# Substitutions in a minibinder against a CinA family protein

The target was a CinA family protein from Propionibacteriaceae.

Target sequence: MTEDDGDEELRSAAADLLAALAREGLTLGCCESLTGGLLAATITDVPGASRSFRGGLVTYASDLKCSLVGLEPEHVAEHGVITAHTARTMAQGARRVLGCDLAIACTGVAGPDPQDGAQVGTVWLSVAGPWGASDHLLQLDGDRQCIRRITVLEGIRRAREELLAGPRSGRSTAGSVRTDTGRSTLK

Starting binder sequence: MVEVEELPDGSLLLRIRFPDGTVVEGRVSDRGVVAFTSDDSSEILEKLAPELVSFARRVYREYKARR

A model of the two together, with the target as the first chain:
Amino acid sequence: MTEDDGDEELRSAAADLLAALAREGLTLGCCESLTGGLLAATITDVPGASRSFRGGLVTYASDLKCSLVGLEPEHVAEHGVITAHTARTMAQGARRVLGCDLAIACTGVAGPDPQDGAQVGTVWLSVAGPWGASDHLLQLDGDRQCIRRITVLEGIRRAREELLAGPRSGRSTAGSVRTDTGRSTLK
Amino acid sequence: MVEVEELPDGSLLLRIRFPDGTVVEGRVSDRGVVAFTSDDSSEILEKLAPELVSFARRVYREYKARR
């Protein structure tokens, strides 16, 4: 993939996601690590993105994942940050912190060296929405820039898939909030 | 049990059904992208990541070699 072809592919994917969000009246946020802001930049490169995109967090240092999005320090100490739990916590935390309906999060190893026992190209991607969350394990080839760009592309595409497929499978959204009598559907 | 479907873009969609009923879906392409998700918790993906990646890459090579 040439640099120009890759940039157009990213912009096109972002435009498609934003169009789908606008049709559904839903908002988007993100929480990035290895991608360093490239996900948010790709989304905001599309004119009119502010209609749906609320913003992003870049929790690049591991302790920021704890302080900003609620990752447990015990998890970091025992497992590091290249885990499905980390990505899901980042996505769910972004929904909470940014007040958005859908959130994309990613944590992984862009290289050139392995990290936390994970090889270069290992990425955990999570998409969280009102109907639940899904985690995705990616193993990507290529250099640092390629890994970062494909992570952004996959995040955008998986988010659009989740948006389009959300109610179709009979999958329910997260339970309703409590009633005024204190009885509620948990979770 | 493993089901394989070729998608219009030439990538493969894999569905891996484990004895306990868990299903893992995988996507693999010639761009070097291997992606997995589970219909249950991500614990199975974390436990089996190296095996799933290796398996998906082998299936892709074998499938494309027959074409």

Every structure and every effect of a sequence change described here was computed, not measured.

Step 1. The starting binder, the first running best, received V34L and E46I. Its strand residue V34 made a backbone hydrogen bond with target Q139, while helical E46 hydrogen-bonded to the backbone of target A84 and lay against A84 and W124. With these substitutions, the predicted hold on the target loosened. The binder shifted, L34 only grazed the target, and I46 kept just the contact with target W124. Losing both hydrogen bonds may have outweighed any benefit of added hydrophobicity.

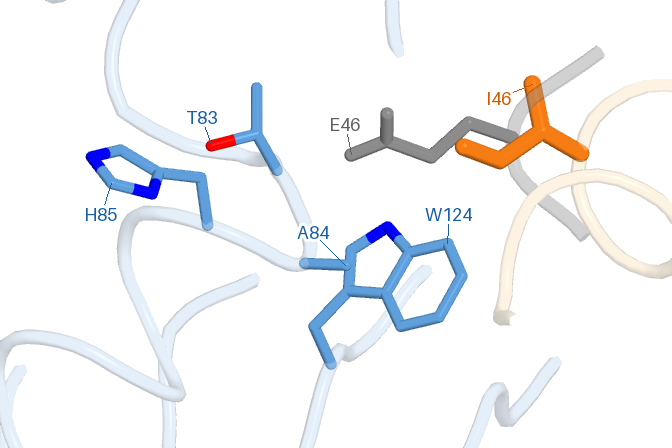
E46I beside target T83, A84, H85 and W124, with the old side chain gray, the new one orange and target residues blue. Each close-up shows one of several predicted models, with close polar atoms joined by dashes; the text follows the consensus of the predictions, so the two can differ.

Step 2. G32T and L45F replaced a strand glycine that skimmed target Q139, L140 and D141, and a helical leucine resting on target W124. Given this pair, the model expected diminished binding. T32 met target L140, and F45 reached both W124 and L137. However, the added bulk apparently displaced the binder: its R31 lost a salt bridge to target E9, and the backbone bond to target Q139 passed from V34 to V33.

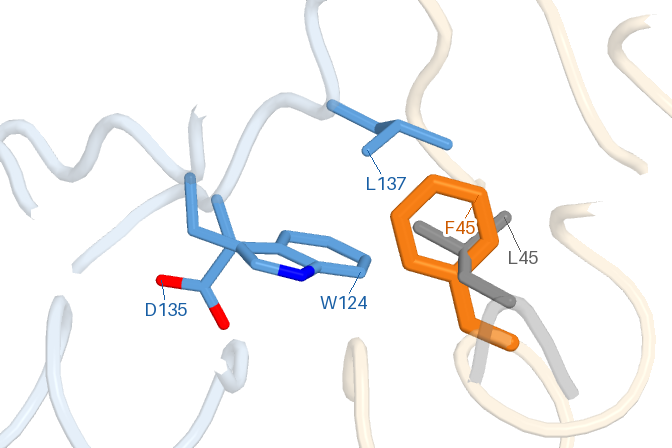
L45F with target W124, D135 and L137, the old binder overlaid on the new pose.

Step 3. R31K and A49Y altered the loop arginine paired with target E9 and a helical alanine just touching target L137. Carrying them, the binder was predicted to be impaired relative to the running best. Y49 hydrogen-bonded to target Q119, T122 and Q139, but K31 scarcely reached E9, and binder S42 lost its hydrogen bond to target D135. The tyrosine's gains seemingly did not cover these losses.

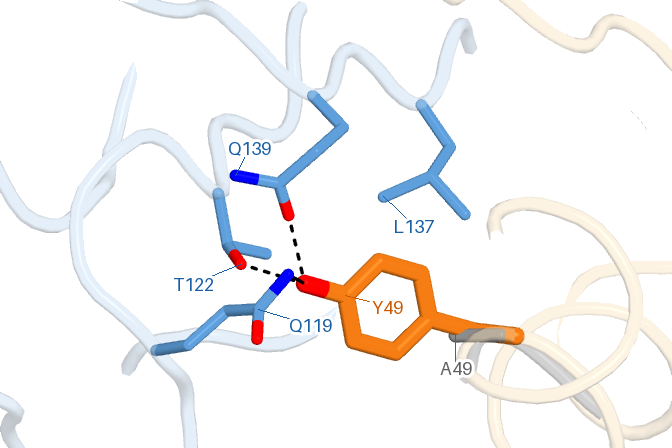
A49Y with target Q119, T122, L137 and Q139, the old binder overlaid on the new pose.

Step 4. E46D, A49P and V53I all fell in the binder's helix, where the old residues touched target A84 and W124, L137, and Q139, respectively. This binder underperformed the running best in predicted binding. I53 still rested on target Q139, but the shorter D46 lost the hydrogen bond to A84, and P49 made no lasting contact. Proline, lacking a backbone NH, may also have strained the helix.

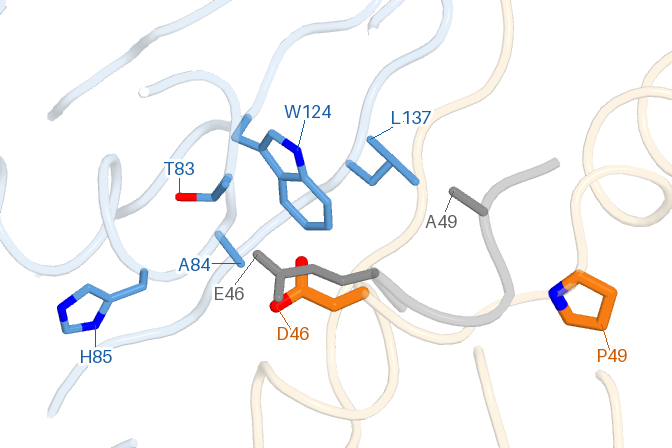
E46D and A49P with target T83, A84, H85, W124 and L137.

Step 5. R31Q, F36I and E46Y changed the partner of target E9, a strand residue backbone-bonded to target L137, and the glutamate bonded to target A84. The variant was predicted to engage the target less strongly than the running best. Q31 met target I150 and the backbone of D141, I36 kept its backbone bond, and Y46 hydrogen-bonded to target D135 as binder S42 let go. The lost salt bridge and the lost bond to A84 were both plausible costs.

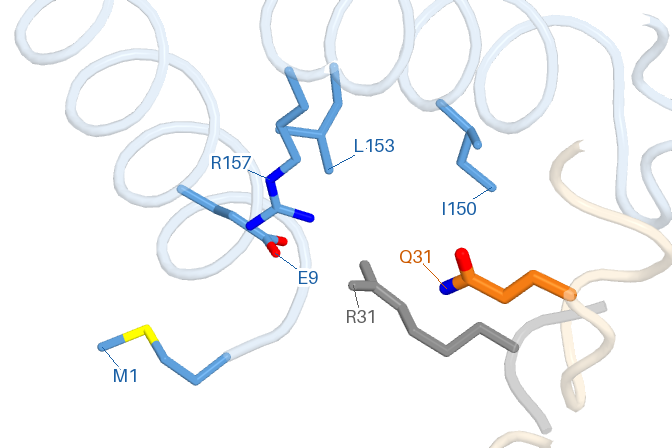
R31Q with target M1, E9, I150, L153 and R157.

Step 6. V34A, A35V and F36Y spanned the binder's contacting strand, where V34 and F36 bonded to the backbone of target Q139 and L137, and A35 brushed L137 and L138. With all three, the predicted hold was essentially unchanged, and the running best was retained. The backbone bonds moved to binder V33 and V35, while Y36 settled on target H136. The strand had apparently slipped by one residue into a comparable pairing.

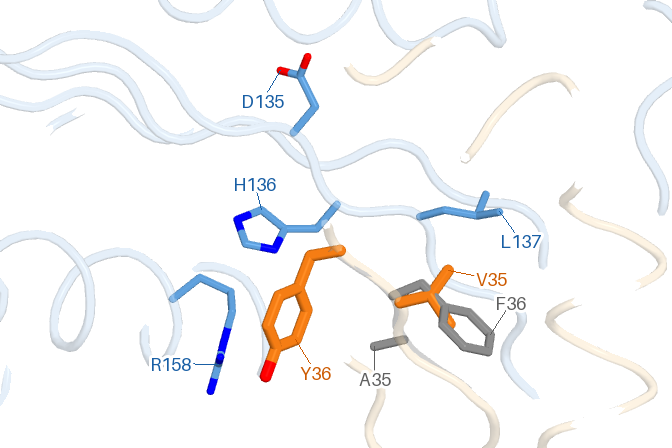
F36Y and A35V with target D135, H136, L137 and R158, the old binder overlaid on the new pose.

Step 7. V34S and T37F replaced the valine bonded to target Q139 and a loop threonine that hydrogen-bonded to the backbone of target D135 and leaned on H136. Given these substitutions, the model expected weaker binding. Both new residues made only glancing contact, and binder F36 lost its backbone bond to target L137. The bulky ring may have hindered strand pairing.

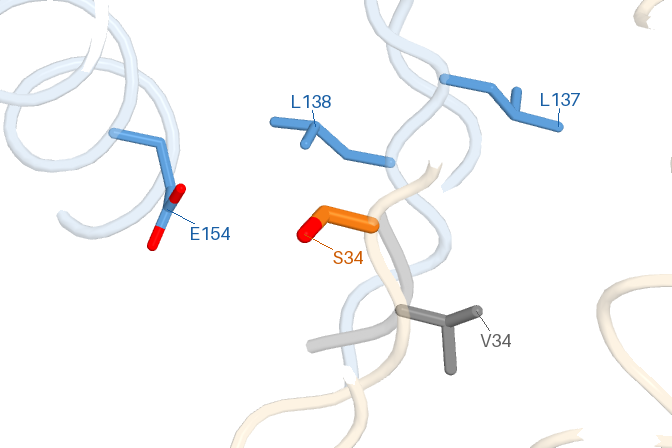
V34S with target L137, L138 and E154, the old binder overlaid on the new pose.

Step 8. R31N, V34S and R57N changed the valine bonded to target Q139 and two arginines that formed salt bridges with target E9 and D141. Carrying them, the binder was impaired in predicted binding. N31 reached target I150 and the backbone of D141, S34 touched little, and helical N57 had no stable partner. The neutral amides probably could not make up for the lost charge pairs.

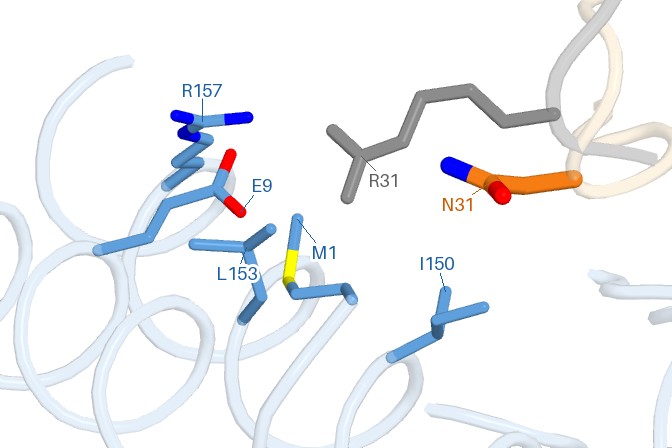
R31N with target M1, E9, I150, L153 and R157.

Step 9. S42D, A49H and R57P affected helix residues that had hydrogen-bonded to target D135, brushed L137 and paired with D141, respectively. This binder fell far short of the running best in predicted binding. The model could not place it reliably, so no new contacts could be read. A carboxylate facing target D135 and a proline within the helix were both chemically suspect.

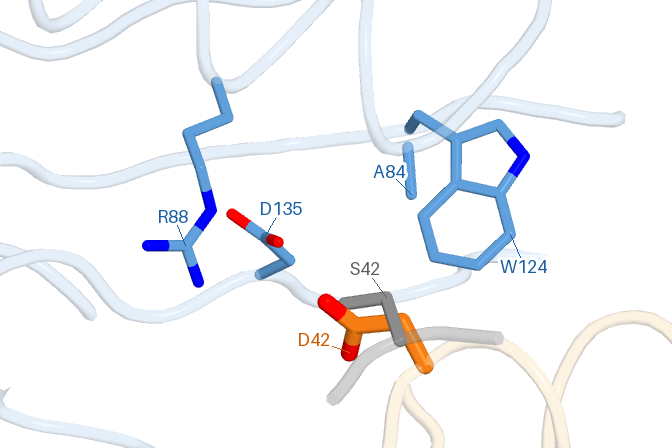
S42D with target A84, R88, W124 and D135.

Step 10. V33I and R57K were conservative changes to a strand valine lying on target L140 and the arginine paired with target D141. The variant was predicted to engage the target less strongly than the running best. Yet I33 touched both target L140 and I150, and K57 kept the salt bridge. The contacts did not explain the decline.

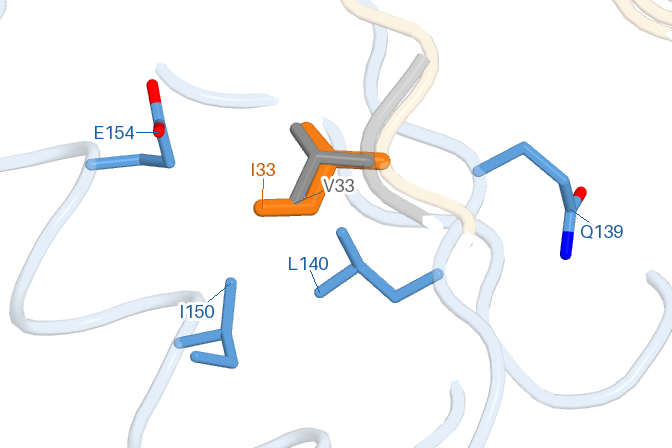
V33I with target Q139, L140, I150 and E154.

Step 11. S38T and K47R changed a loop serine that grazed target D135 and a helical lysine with no persistent target contact. With this pair, the predicted hold tightened, and the variant became the running best. The binder shifted, but T38 still only grazed target D135 and R47 found no partner. Any benefit was presumably indirect and could not be assigned to either substitution.

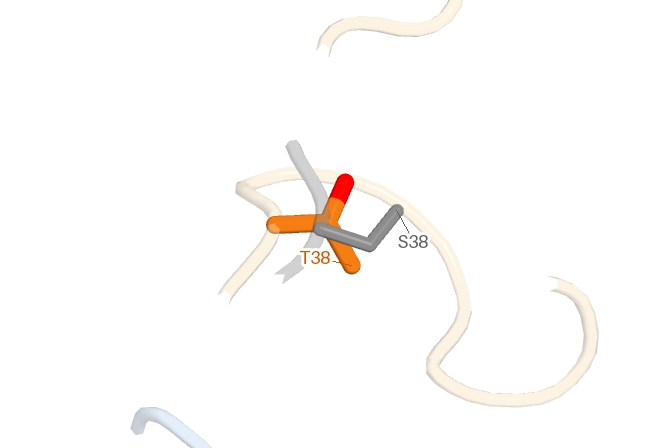
S38T, with no target residue near enough to be drawn.

Step 12. R27E and T37F were made on this new background. Strand residue R27 paired with target E154 while lying near the like-charged R158, and T37 contacted target D135 and H136. Given these substitutions, the model expected greatly diminished binding. E27 formed a salt bridge with target R158, and F37 lay against S134, H136 and R183. Those contacts apparently could not replace the pairing with E154 and the hydrogen bond to D135.

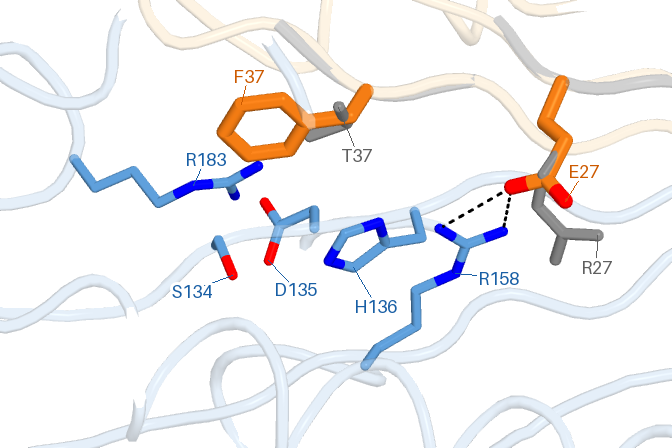
T37F and R27E with target S134, D135, H136, R158 and R183, the old binder overlaid on the new pose.

Step 13. T37F was combined with D39K, changing the threonine bonded to target D135 and a loop aspartate paired with target R171. Carrying both, the binder was severely impaired in predicted binding. F37 rested on target S134 and H136 without the hydrogen bond, and K39 made no lasting contact. Charge reversal likely contributed, although F37 had now appeared in three declining variants.

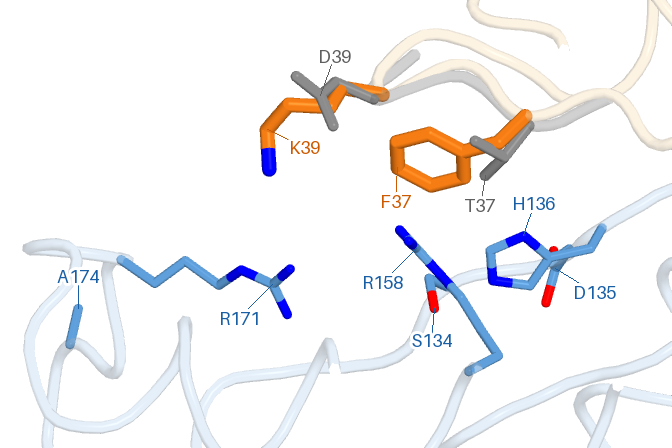
T37F and D39K with target S134, D135, H136, R158, R171 and A174.

Step 14. R27E and A35I replaced the partner of target E154 and the alanine brushing target L137 and L138. This binder underperformed the running best in predicted binding. I35 gained a backbone bond to target L137, while E27 paired with R157 but sat close to E154. Because this target helix carried both charges, the reversal probably traded one repulsion for another.

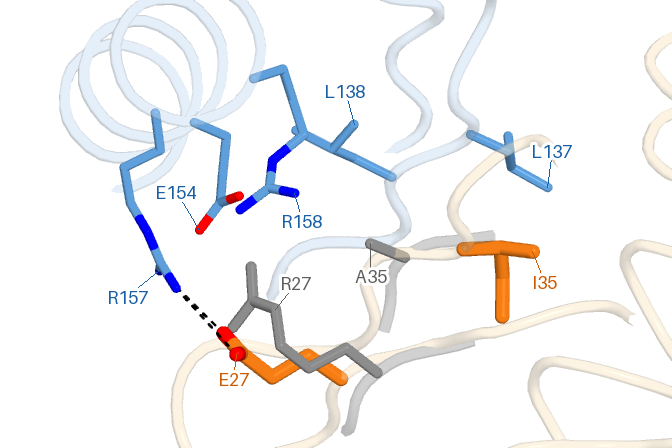
R27E and A35I with target L137, L138, E154, R157 and R158.

Step 15. A35I was combined with F36K and L45V. Binder A35 lightly touched target L137 and L138, F36 bonded to the backbone of L137, and L45 rested on target W124. The variant was predicted to engage the target more strongly and became the running best. Binder V33 and I35 took over the backbone bonds to target Q139 and L137, K36 lay on H136, and both I35 and V45 packed against L137. This resembled the slipped pairing of step 6, perhaps now better supported by hydrophobic packing, though no substitution was isolated.

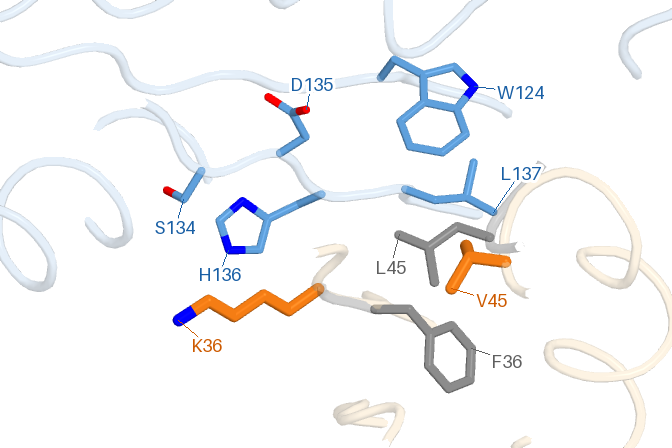
F36K and L45V with target W124, S134, D135, H136 and L137.

Step 16. R27Y and V34E changed an arginine near target R158 and a valine now nestled against target H136, L138 and E154. With these substitutions, the predicted hold loosened sharply. Y27 had no stable contact. E34 gained a hydrogen bond to target H136 and a salt bridge to R158, but approached E154. Confining a carboxylate beside a leucine and another acid may have cost more than those bonds returned.

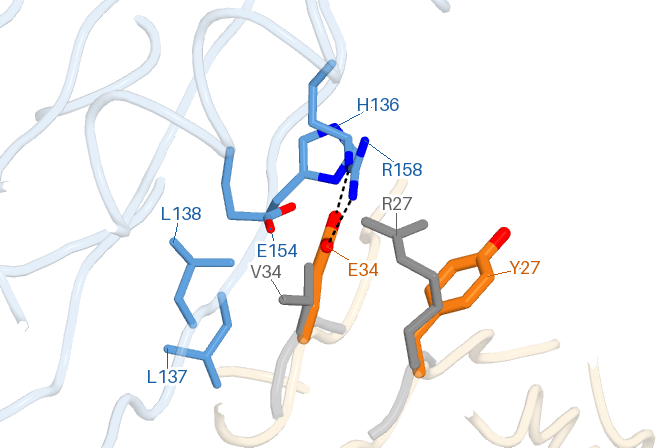
V34E and R27Y with target H136, L137, L138, E154 and R158.

Step 17. V34A and T37L altered the same valine and the loop threonine, which now touched target W124 and hydrogen-bonded to the backbone of D135. Given this pair, the model expected improved binding, and both substitutions were kept. A34 made only light contact, while L37 retained the backbone-to-backbone bond with target D135 and packed against W124, D135 and H136. Binder E46 left target W124. Leucine may have fitted where the rigid phenylalanine ring had not, although the background differed and A34 could also have contributed.

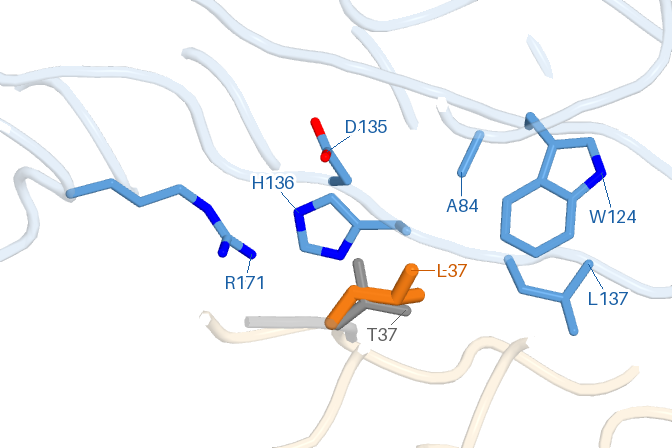
T37L with target A84, W124, D135, H136, L137 and R171.

The best design overall carried V34A, A35I, F36K, T37L, S38T, L45V and K47R. It was predicted to bind far better than the starting binder, with a confidently modelled interface.

Final binder sequence: MVEVEELPDGSLLLRIRFPDGTVVEGRVSDRGVAIKLTDDSSEIVERLAPELVSFARRVYREYKARR

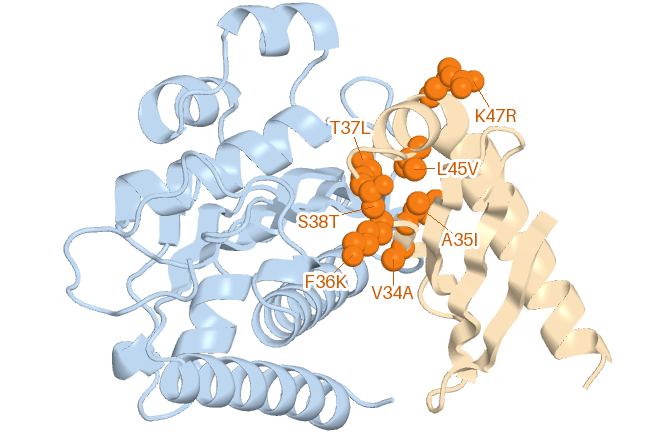
The final complex, with the target pale blue, the binder pale orange and side chains that differ from the start as orange spheres.

The predictions favored a binder that paired with the target's strand, through backbone bonds from binder positions 33, 35 and 37 to target Q139, L137 and D135. Aliphatic side chains supported this pairing: binder L37 on target W124 and H136, I35 and V45 at L137, and V53 on Q139. Binder K36 also covered target H136, and alanine sufficed at position 34. Arginines were favored at binder positions 31, 57 and 27, which finally paired with target E9, D141 and E161.

The predictions disfavored variants that replaced those arginines, even with lysine, or changed binder E46, A49 or D39. They also disfavored phenylalanine at binder positions 37 or 45, leucine, serine or glutamate at 34, and proline in the helix. Since substitutions always came in groups, these preferences were inferred from combinations.